Q: What is the target?

A: It is a 4'-phosphopantetheinyl transferase domain-containing protein from Enterococcus, possibly just one domain of it. The binder is an antibody Fv.

Q: The target sequence is MMDEAIIILKEQVGITTQETDWGFESVTAEREELDPTIIKVTNTDLPKLVLTHLYLYVEQESGKDFVVYFITDTTSSCEYTRGILVEGKLHWYSYGESHD

The starting Fv is VH: QVQLQQSGPEDVKPGASVKISCKASGYLKSFGAYNWNWVKQSPGKGLEWLAHILLEFLIRYNPSLKSRATLTVDKSSSTVYLELRSLTSEDSSVYYCARNDGYFSKIPIAYWGQGTTVTVSS VL: DIVMTQTPSSLPVSLGDQASISCRSSQSLLLSDGENLLEWYLQKPGQSPKLLIYKASNRFSGVPDRFSGSGSGTDFTLKISRVEAEDLGIYYCFQKYETPLTFGAGTKLELK

The two are predicted to dock like this:
Amino acid sequence: MMDEAIIILKEQVGITTQETDWGFESVTAEREELDPTIIKVTNTDLPKLVLTHLYLYVEQESGKDFVVYFITDTTSSCEYTRGILVEGKLHWYSYGESHD
Amino acid sequence: QVQLQQSGPEDVKPGASVKISCKASGYLKSFGAYNWNWVKQSPGKGLEWLAHILLEFLIRYNPSLKSRATLTVDKSSSTVYLELRSLTSEDSSVYYCARNDGYFSKIPIAYWGQGTTVTVSS
Amino acid sequence: DIVMTQTPSSLPVSLGDQASISCRSSQSLLLSDGENLLEWYLQKPGQSPKLLIYKASNRFSGVPDRFSGSGSGTDFTLKISRVEAEDLGIYYCFQKYETPLTFGAGTKLELK
Repeated sequence: MMDEAIIILKEQVGITTQETDWGFESVTAEREELDPTIIKVTNTDLPKLVLTHLYLYVEQESGKDFVVYFITDTTSSCEYTRGILVEGKLHWYSYGESHD
Repeated sequence: QVQLQQSGPEDVKPGASVKISCKASGYLKSFGAYNWNWVKQSPGKGLEWLAHILLEFLIRYNPSLKSRATLTVDKSSSTVYLELRSLTSEDSSVYYCARNDGYFSKIPIAYWGQGTTVTVSS
Repeated sequence: DIVMTQTPSSLPVSLGDQASISCRSSQSLLLSDGENLLEWYLQKPGQSPKLLIYKASNRFSGVPDRFSGSGSGTDFTLKISRVEAEDLGIYYCFQKYETPLTFGAGTKLELK
């Protein structure tokens, strides 16, 4: 997922990064704890419990933050959605495989 | 150093709402990406963790709040808020805001506001 | 919820004594990387809590070396090698392993 976060940031925002530029944390969450805008735009009926994979890049000069997220089932076997928050606002997202 | 300045004391009646503010001063790049916490202290009960926001992504609440609370962040004013609704005398407490020493949940909570006293009396 | 049990609830001391405070969690706080998500705080009268120890044994910046934390899993200890007047107050342990995050009930360190 780190490699995917690097690729997504470059493709969707135009910023090139290395693994050492990123921090990451995986957190189990209930769907109600997620940002409502993410739930609305996924158009996917998330299960009550999900695993959230959060990748943070903070641009050194500006302090601008970029969060790349992946939302999966609790075993990380099924991905529901992924996206980028820029300064806490949803910039880009994609569905998981089952909803084209 | 980072300093957290909270809003002044509140004296309210049962059933009312209150919105407590916590303004950060000092140098903070990426204010919104920090983990912000609210902690309650009532006489005789010690400290109770109430809520946090993680990486501008997750907001988690202590179930003891029974959905009566809302945590919000205003980046433009470097301020974190806690709104408490449907207050009872059991909500009479000192409320602290606190920030982690970095961006992730494992990093310790190191910076605390001075506290805001809320008194709910009939 | 993880229950944090502190003992004793009150610890009377003379200045210069060694003090020891126990904290026990109802579940292990040990992560797979070997770190324990346990913090210690001191709250003096009329003040906000102050961080002393994080990850069970690491002193936060500016904390005197007379404070030491130890333990792993479910049993943790805070020790003060020689109590000073500025150390008096209420000590809390705090787990960050899972939400809701929870504090112990506190240990009041006070003069005899």

Where is the site?

A: It lies mostly on strands, including G23 to A29, L54, L56, V58 and D65, with helix residues E33 and I38 and loop residues such as L34 and E87. Target residues have no prefix, while H: and L: mark the antibody's heavy and light chains, each numbered sequentially. All structures and binding effects here are computed, not measured.

Q: What does H:S105N do in CDR-H3?

A: The serine hydrogen-bonds to E25 through both backbone and side chain. With asparagine, predicted binding is weaker. The model gives no reliable pose, but the longer side chain may not fit the geometry of those bonds.

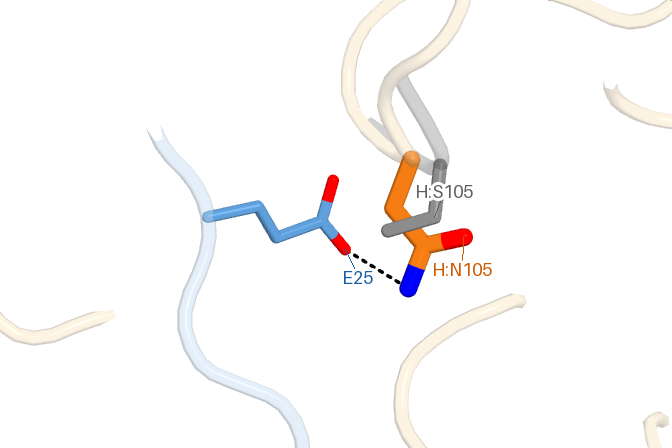
H:S105N is shown near E25, with the old side chain gray, the new one orange and target residues blue. These views use one predicted model apiece and draw its polar contacts as dashes; the text follows the consensus of the predictions, so the two can differ.

Q: What about H:K29L with H:D101K?

A: H:K29 in CDR-H1 hydrogen-bonds to the Q60 backbone, while H:D101 in CDR-H3 has no consistent target contact. The pair scores far below the starting design. No dependable pose emerges. Leucine's side chain cannot hydrogen-bond, and the charge reversal could disturb CDR-H3, so either might be responsible.

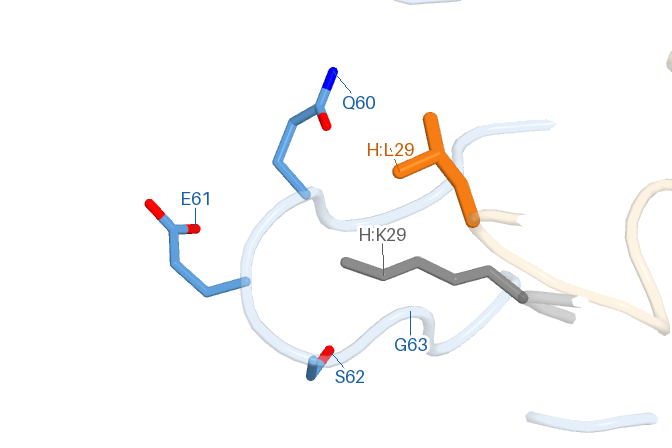
H:K29L is shown with Q60, E61, S62 and G63.

Q: And H:F57W together with H:F104I?

A: H:F57 in CDR-H2 sits against L34, I38, T52, L54, Y69 and L85, a largely hydrophobic pocket. H:F104 in CDR-H3 lies over G23, F24, E25 and L56. The result is a large predicted loss, with no trustworthy pose. Tryptophan may crowd the pocket, or isoleucine may cover the strands poorly.

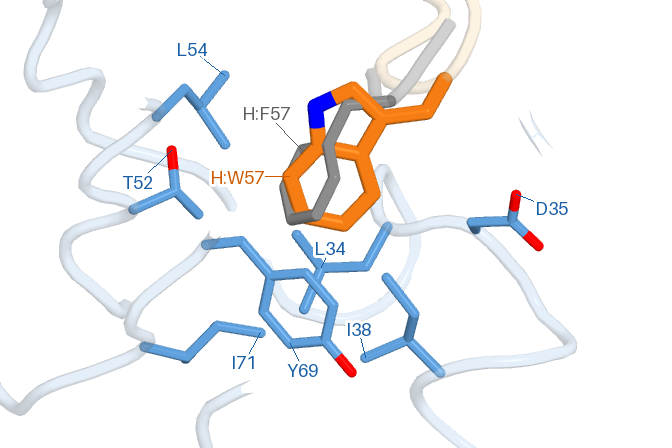
H:F57W is shown among L34, I38, T52, L54 and Y69.

Q: How does H:F57Y fare alone?

A: It adds just a hydroxyl to the ring in that pocket. This is predicted to impair binding severely, and the complex becomes uncertain. The pocket probably lacks the room or the polar partner that a buried hydroxyl needs.

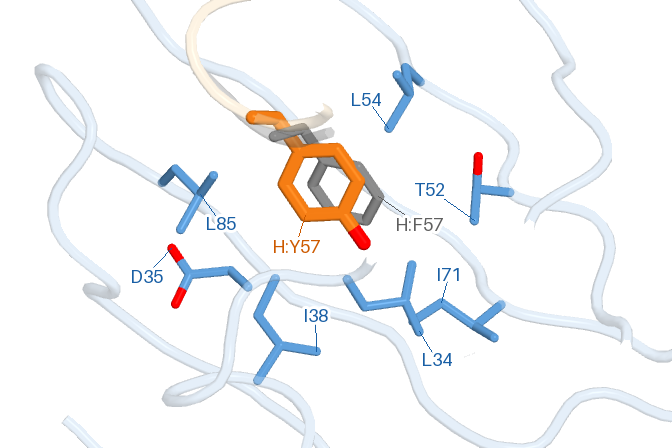
H:F57Y is shown with L34, I38, L54, I71 and L85.

Q: What happens with H:S30T?

A: This CDR-H1 serine rests against V58 and D65 and hydrogen-bonds to D65. The threonine variant is much less likely to bind, by the model, and has no settled pose. The hydroxyl is retained, so the added methyl may clash or alter the loop's shape.

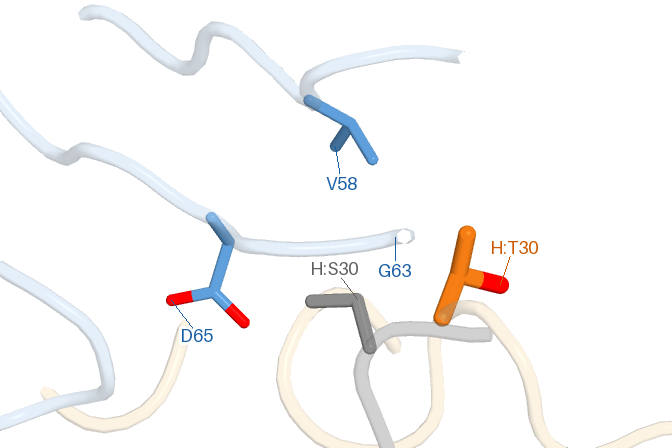
H:S30T is shown beside V58, G63 and D65.

Q: And H:L58Y in CDR-H2?

A: The leucine touches V27, A29, E33 and L34, where a strand meets a helix. Predicted binding is far weaker with tyrosine. The model cannot place the antibody reliably, perhaps because a long, rigid ring does not fit that corner.

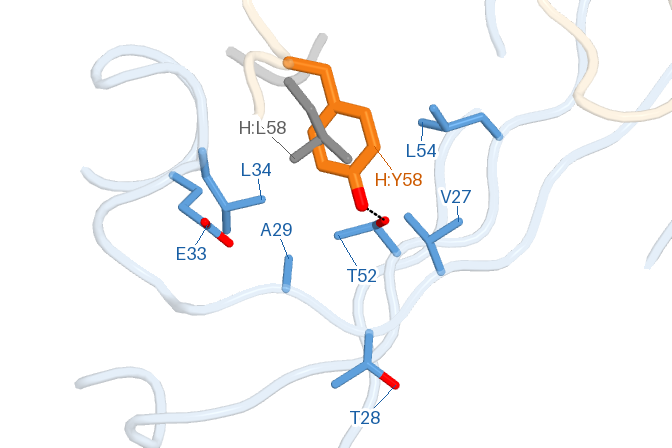
H:L58Y is shown near V27, A29, E33 and L34.

Q: What does H:L55W do in the same loop?

A: H:L55 leans on the target's L54. Tryptophan brings a predicted loss. It reaches L54, Y55, L56 and V67, but H:Y103 loses V58 and H:F104 loses L56. The big ring seems to gain its contacts at the expense of CDR-H3.

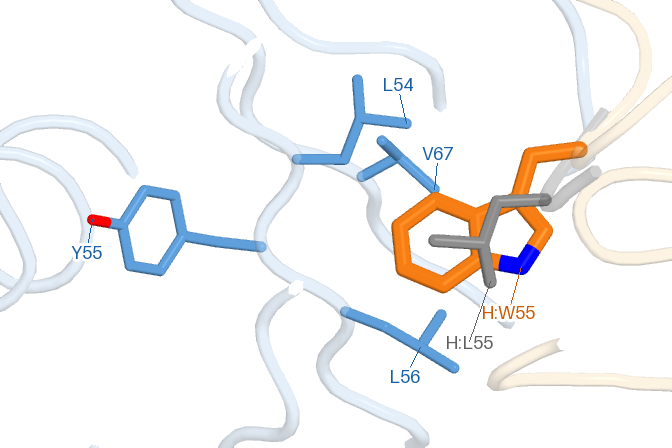
H:L55W is shown with the target's L54, Y55, L56 and V67.

Q: What about H:L54G with H:F104L?

A: H:L54 in CDR-H2 only grazes V27, while H:F104 covers G23 to E25 and L56. This variant scores far below the starting design, without a credible pose. Glycine could loosen CDR-H2 and leucine lacks the flat aromatic face, but the trial cannot separate these effects.

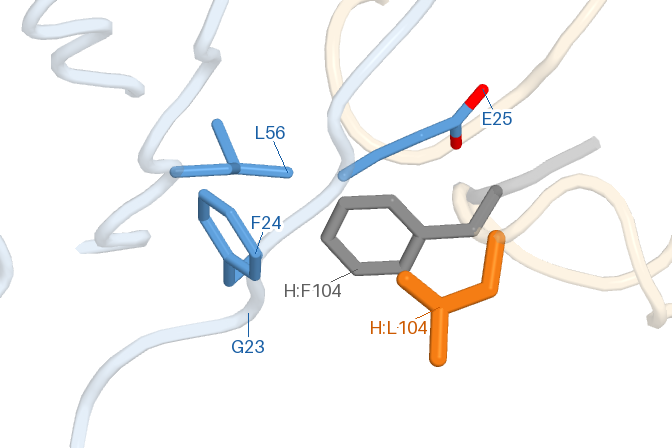
H:F104L is shown with G23, F24, E25 and L56.

Q: And H:L54I with H:E56R?

A: Besides the slight touch of H:L54 on V27, H:E56 contacts G88 and hydrogen-bonds to its backbone, while lying near the like charge of D65. The pair is predicted to improve binding and becomes the working design.

H:I54 now rests against V27. H:R56 forms salt bridges with D65 and E87, hydrogen-bonds to the E87 backbone and lies against E87 and G88. Framework residue H:K75 also settles against E87. Relief of charge repulsion and closer packing are both plausible, and neither substitution can take the credit alone.

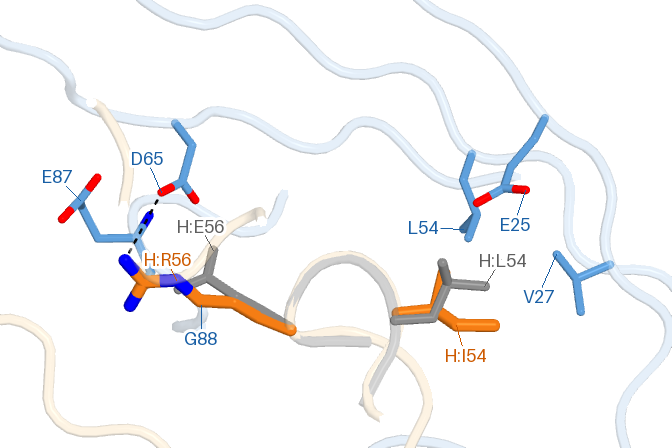
H:E56R and H:L54I are shown with V27, D65, E87 and G88.

Q: What comes of H:Y27Q with H:R56S?

A: H:Y27 in CDR-H1 has no lasting target contact, whereas H:R56 holds those salt bridges. Predicted binding is about the same, and the working design keeps tyrosine and arginine.

H:Q27 also stays off the target, and H:S56 merely brushes D35, L85 and G88. H:S30 gains a backbone hydrogen bond with G63, while H:K29 loses contact with V58. Unless other changes compensate, the salt bridges look dispensable, and avoiding an acid here may matter more.

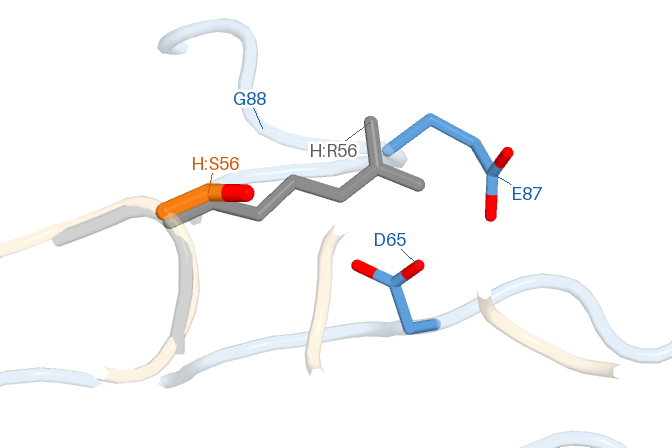
H:R56S is shown near D65, E87 and G88.

Q: How about H:F57S with H:F104L?

A: In the working design, H:F57 also reaches I71 and makes a backbone hydrogen bond with D35, and H:F104 keeps its strand contacts. Replacing both gives a large predicted loss and no reliable pose. Serine would leave the pocket mostly empty, though the leucine may contribute too.

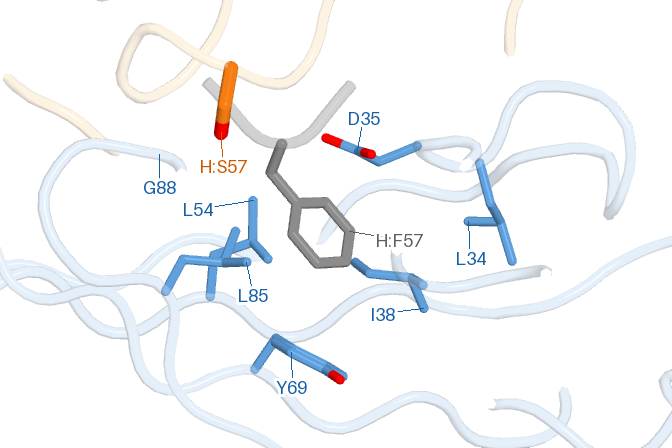
H:F57S is shown with L34, D35, I38, L54, Y69 and L85.

Q: What does H:I59T do?

A: This CDR-H2 residue meets E33 through a hydrogen bond between their backbones. Threonine scores above the working design and is carried forward.

That bond persists. H:L55 gains V67 and H:K29 trades packing on V58 for Q60, while H:L58 loses A29 and E33. These mixed shifts do not clearly explain the result.

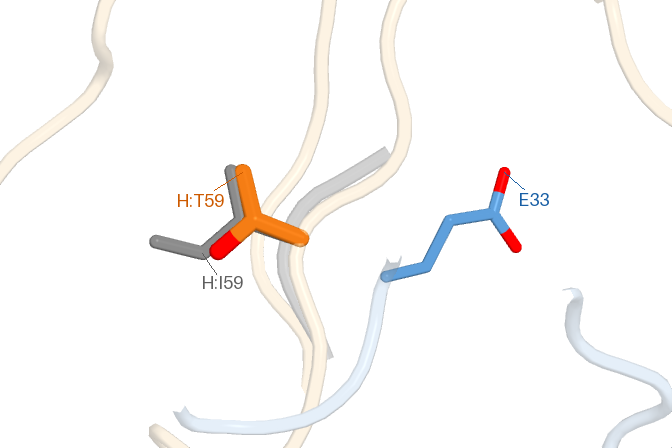
H:I59T is shown beside E33.

Q: And L:T99S in CDR-L3?

A: The threonine makes no regular contact with the target. With serine, predicted binding is stronger, so it joins the working design. L:S99 barely reaches E33, but H:R60, in CDR-H2, gains a salt bridge to that glutamate. The benefit may be indirect, with the smaller side chain letting the pair align.

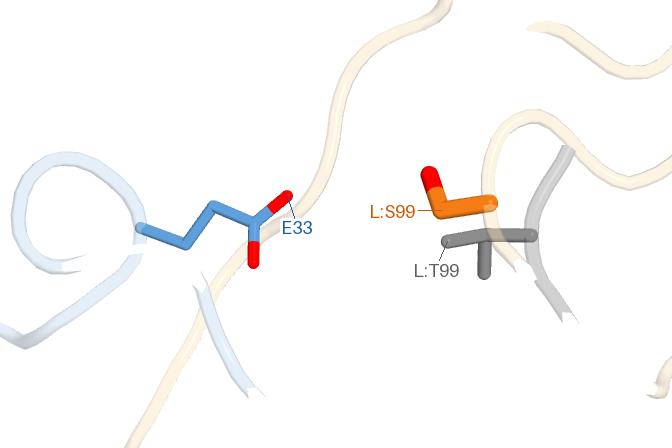
L:T99S is shown near E33.

Q: What happens with H:Y103Q?

A: This CDR-H3 tyrosine lies across L56 and V58. The glutamine variant is less likely to bind, by the model. It keeps L56 but not V58, and H:L55 also loses L56. A narrow polar side chain probably covers this hydrophobic patch less well than a ring.

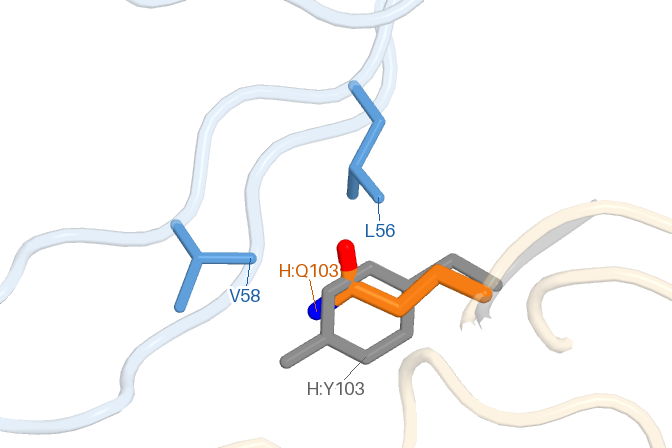
H:Y103Q is shown with L56 and V58.

Q: What about H:I54K?

A: The isoleucine sits against V27. Lysine scores far below the working design. It forms a salt bridge with E25 but gives up V27. The charge pair apparently cannot make up for lost nonpolar packing, and it might disturb the hold of H:S105 on E25.

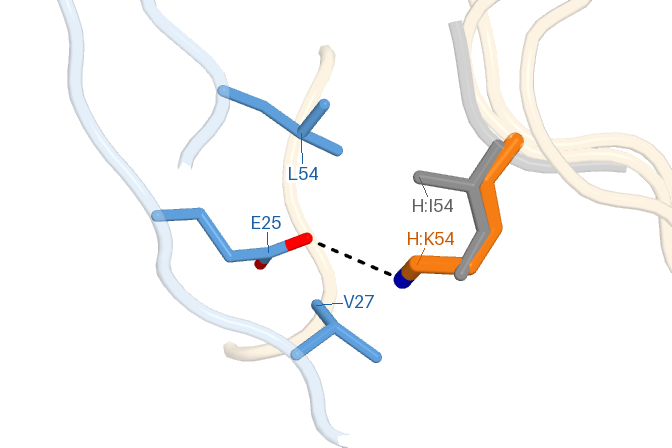
H:I54K is shown with the target's E25, V27 and L54.

Q: And H:L55V?

A: The leucine by now spans the target's L54, L56 and V67. Valine is predicted to impair binding greatly. It retains only V67, so it is probably too short. Taken with the tryptophan result, this suggests a space suited to leucine's size.

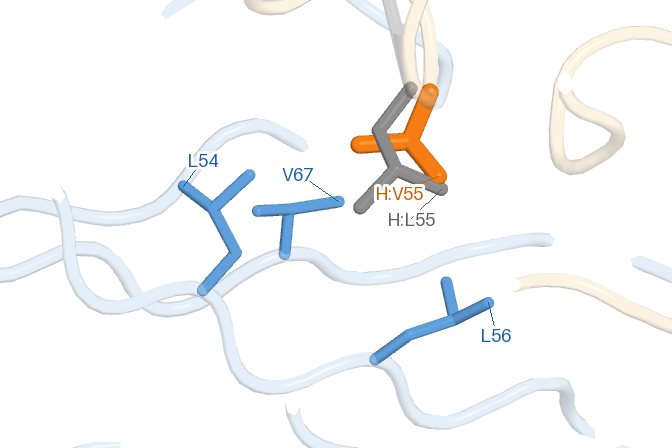
H:L55V is shown with the target's L54, L56 and V67.

Q: What does H:F104A do together with L:S99T?

A: H:F104 covers G23, F24, E25 and L56, and L:S99 lightly touches E33. The combination brings a large predicted loss.

H:A104 only skims E25, and L:T99 has no stable contact. CDR-H2 suffers too, as H:L55 loses V67 and H:F57 loses I71 and its backbone bond with D35. Removing the ring probably matters, but the pair also undoes an earlier predicted gain.

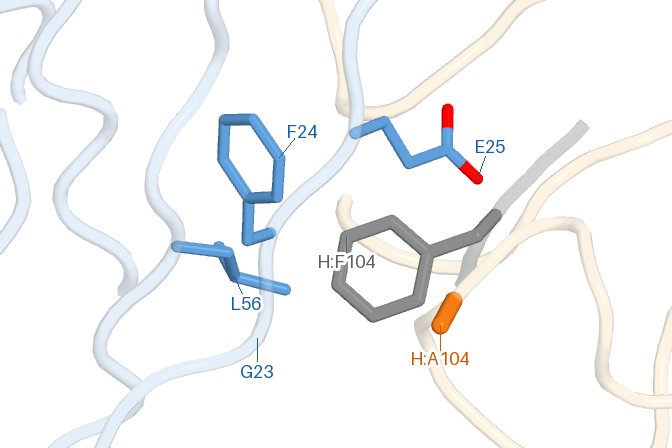
H:F104A is shown with G23, F24, E25 and L56.

Q: Which design comes out best overall?

A: The one carrying H:L54I, H:E56R, H:I59T and L:T99S. It scores far above the starting design, and its interface is predicted with confidence. Its sequence is VH: QVQLQQSGPEDVKPGASVKISCKASGYLKSFGAYNWNWVKQSPGKGLEWLAHIILRFLTRYNPSLKSRATLTVDKSSSTVYLELRSLTSEDSSVYYCARNDGYFSKIPIAYWGQGTTVTVSS VL: DIVMTQTPSSLPVSLGDQASISCRSSQSLLLSDGENLLEWYLQKPGQSPKLLIYKASNRFSGVPDRFSGSGSGTDFTLKISRVEAEDLGIYYCFQKYESPLTFGAGTKLELK

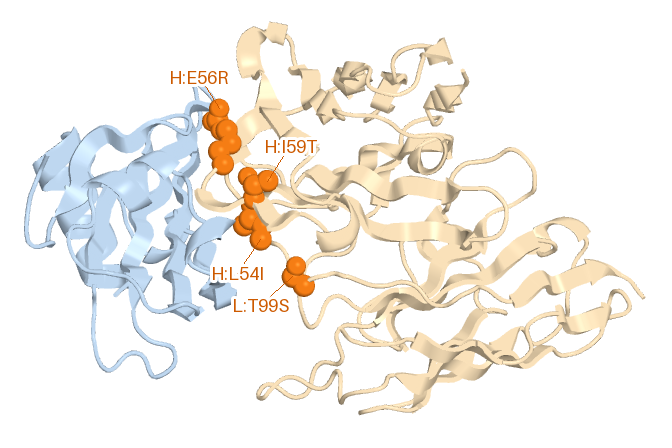
The whole final complex is shown with the target pale blue, the binder pale orange and side chains that differ from the start as orange spheres.

Q: What does this target want from a binder?

A: The predictions favor closely fitted hydrophobic side chains, mainly from CDR-H2 and CDR-H3. Phenylalanine at H:57 fills the pocket around L34, I38 and Y69. Leucine at H:55 spans L54, L56 and V67, leucine at H:58 meets V27 and L34, and a nonpolar residue such as isoleucine at H:54 rests on V27. Tyrosine at H:103 covers L56 and V58. Phenylalanine at H:104 also looks worth keeping, although it is never changed alone.

Around that core, they favor small polar residues: serine at H:30 near V58 and G63, serine at H:105 for E25, threonine at H:59 and serine at L:99. H:R60 pairs with E33, and H:K75 with E87. Near D65 and E87, H:56 seems best without a negative charge, with arginine and serine both appearing acceptable.

The predictions argue against a hydroxyl on the H:57 ring, extra bulk at H:30, H:55, H:58 or H:105, a shorter side chain at H:55, and trading hydrophobic contact for polar groups at H:54 or H:103, even when a salt bridge forms.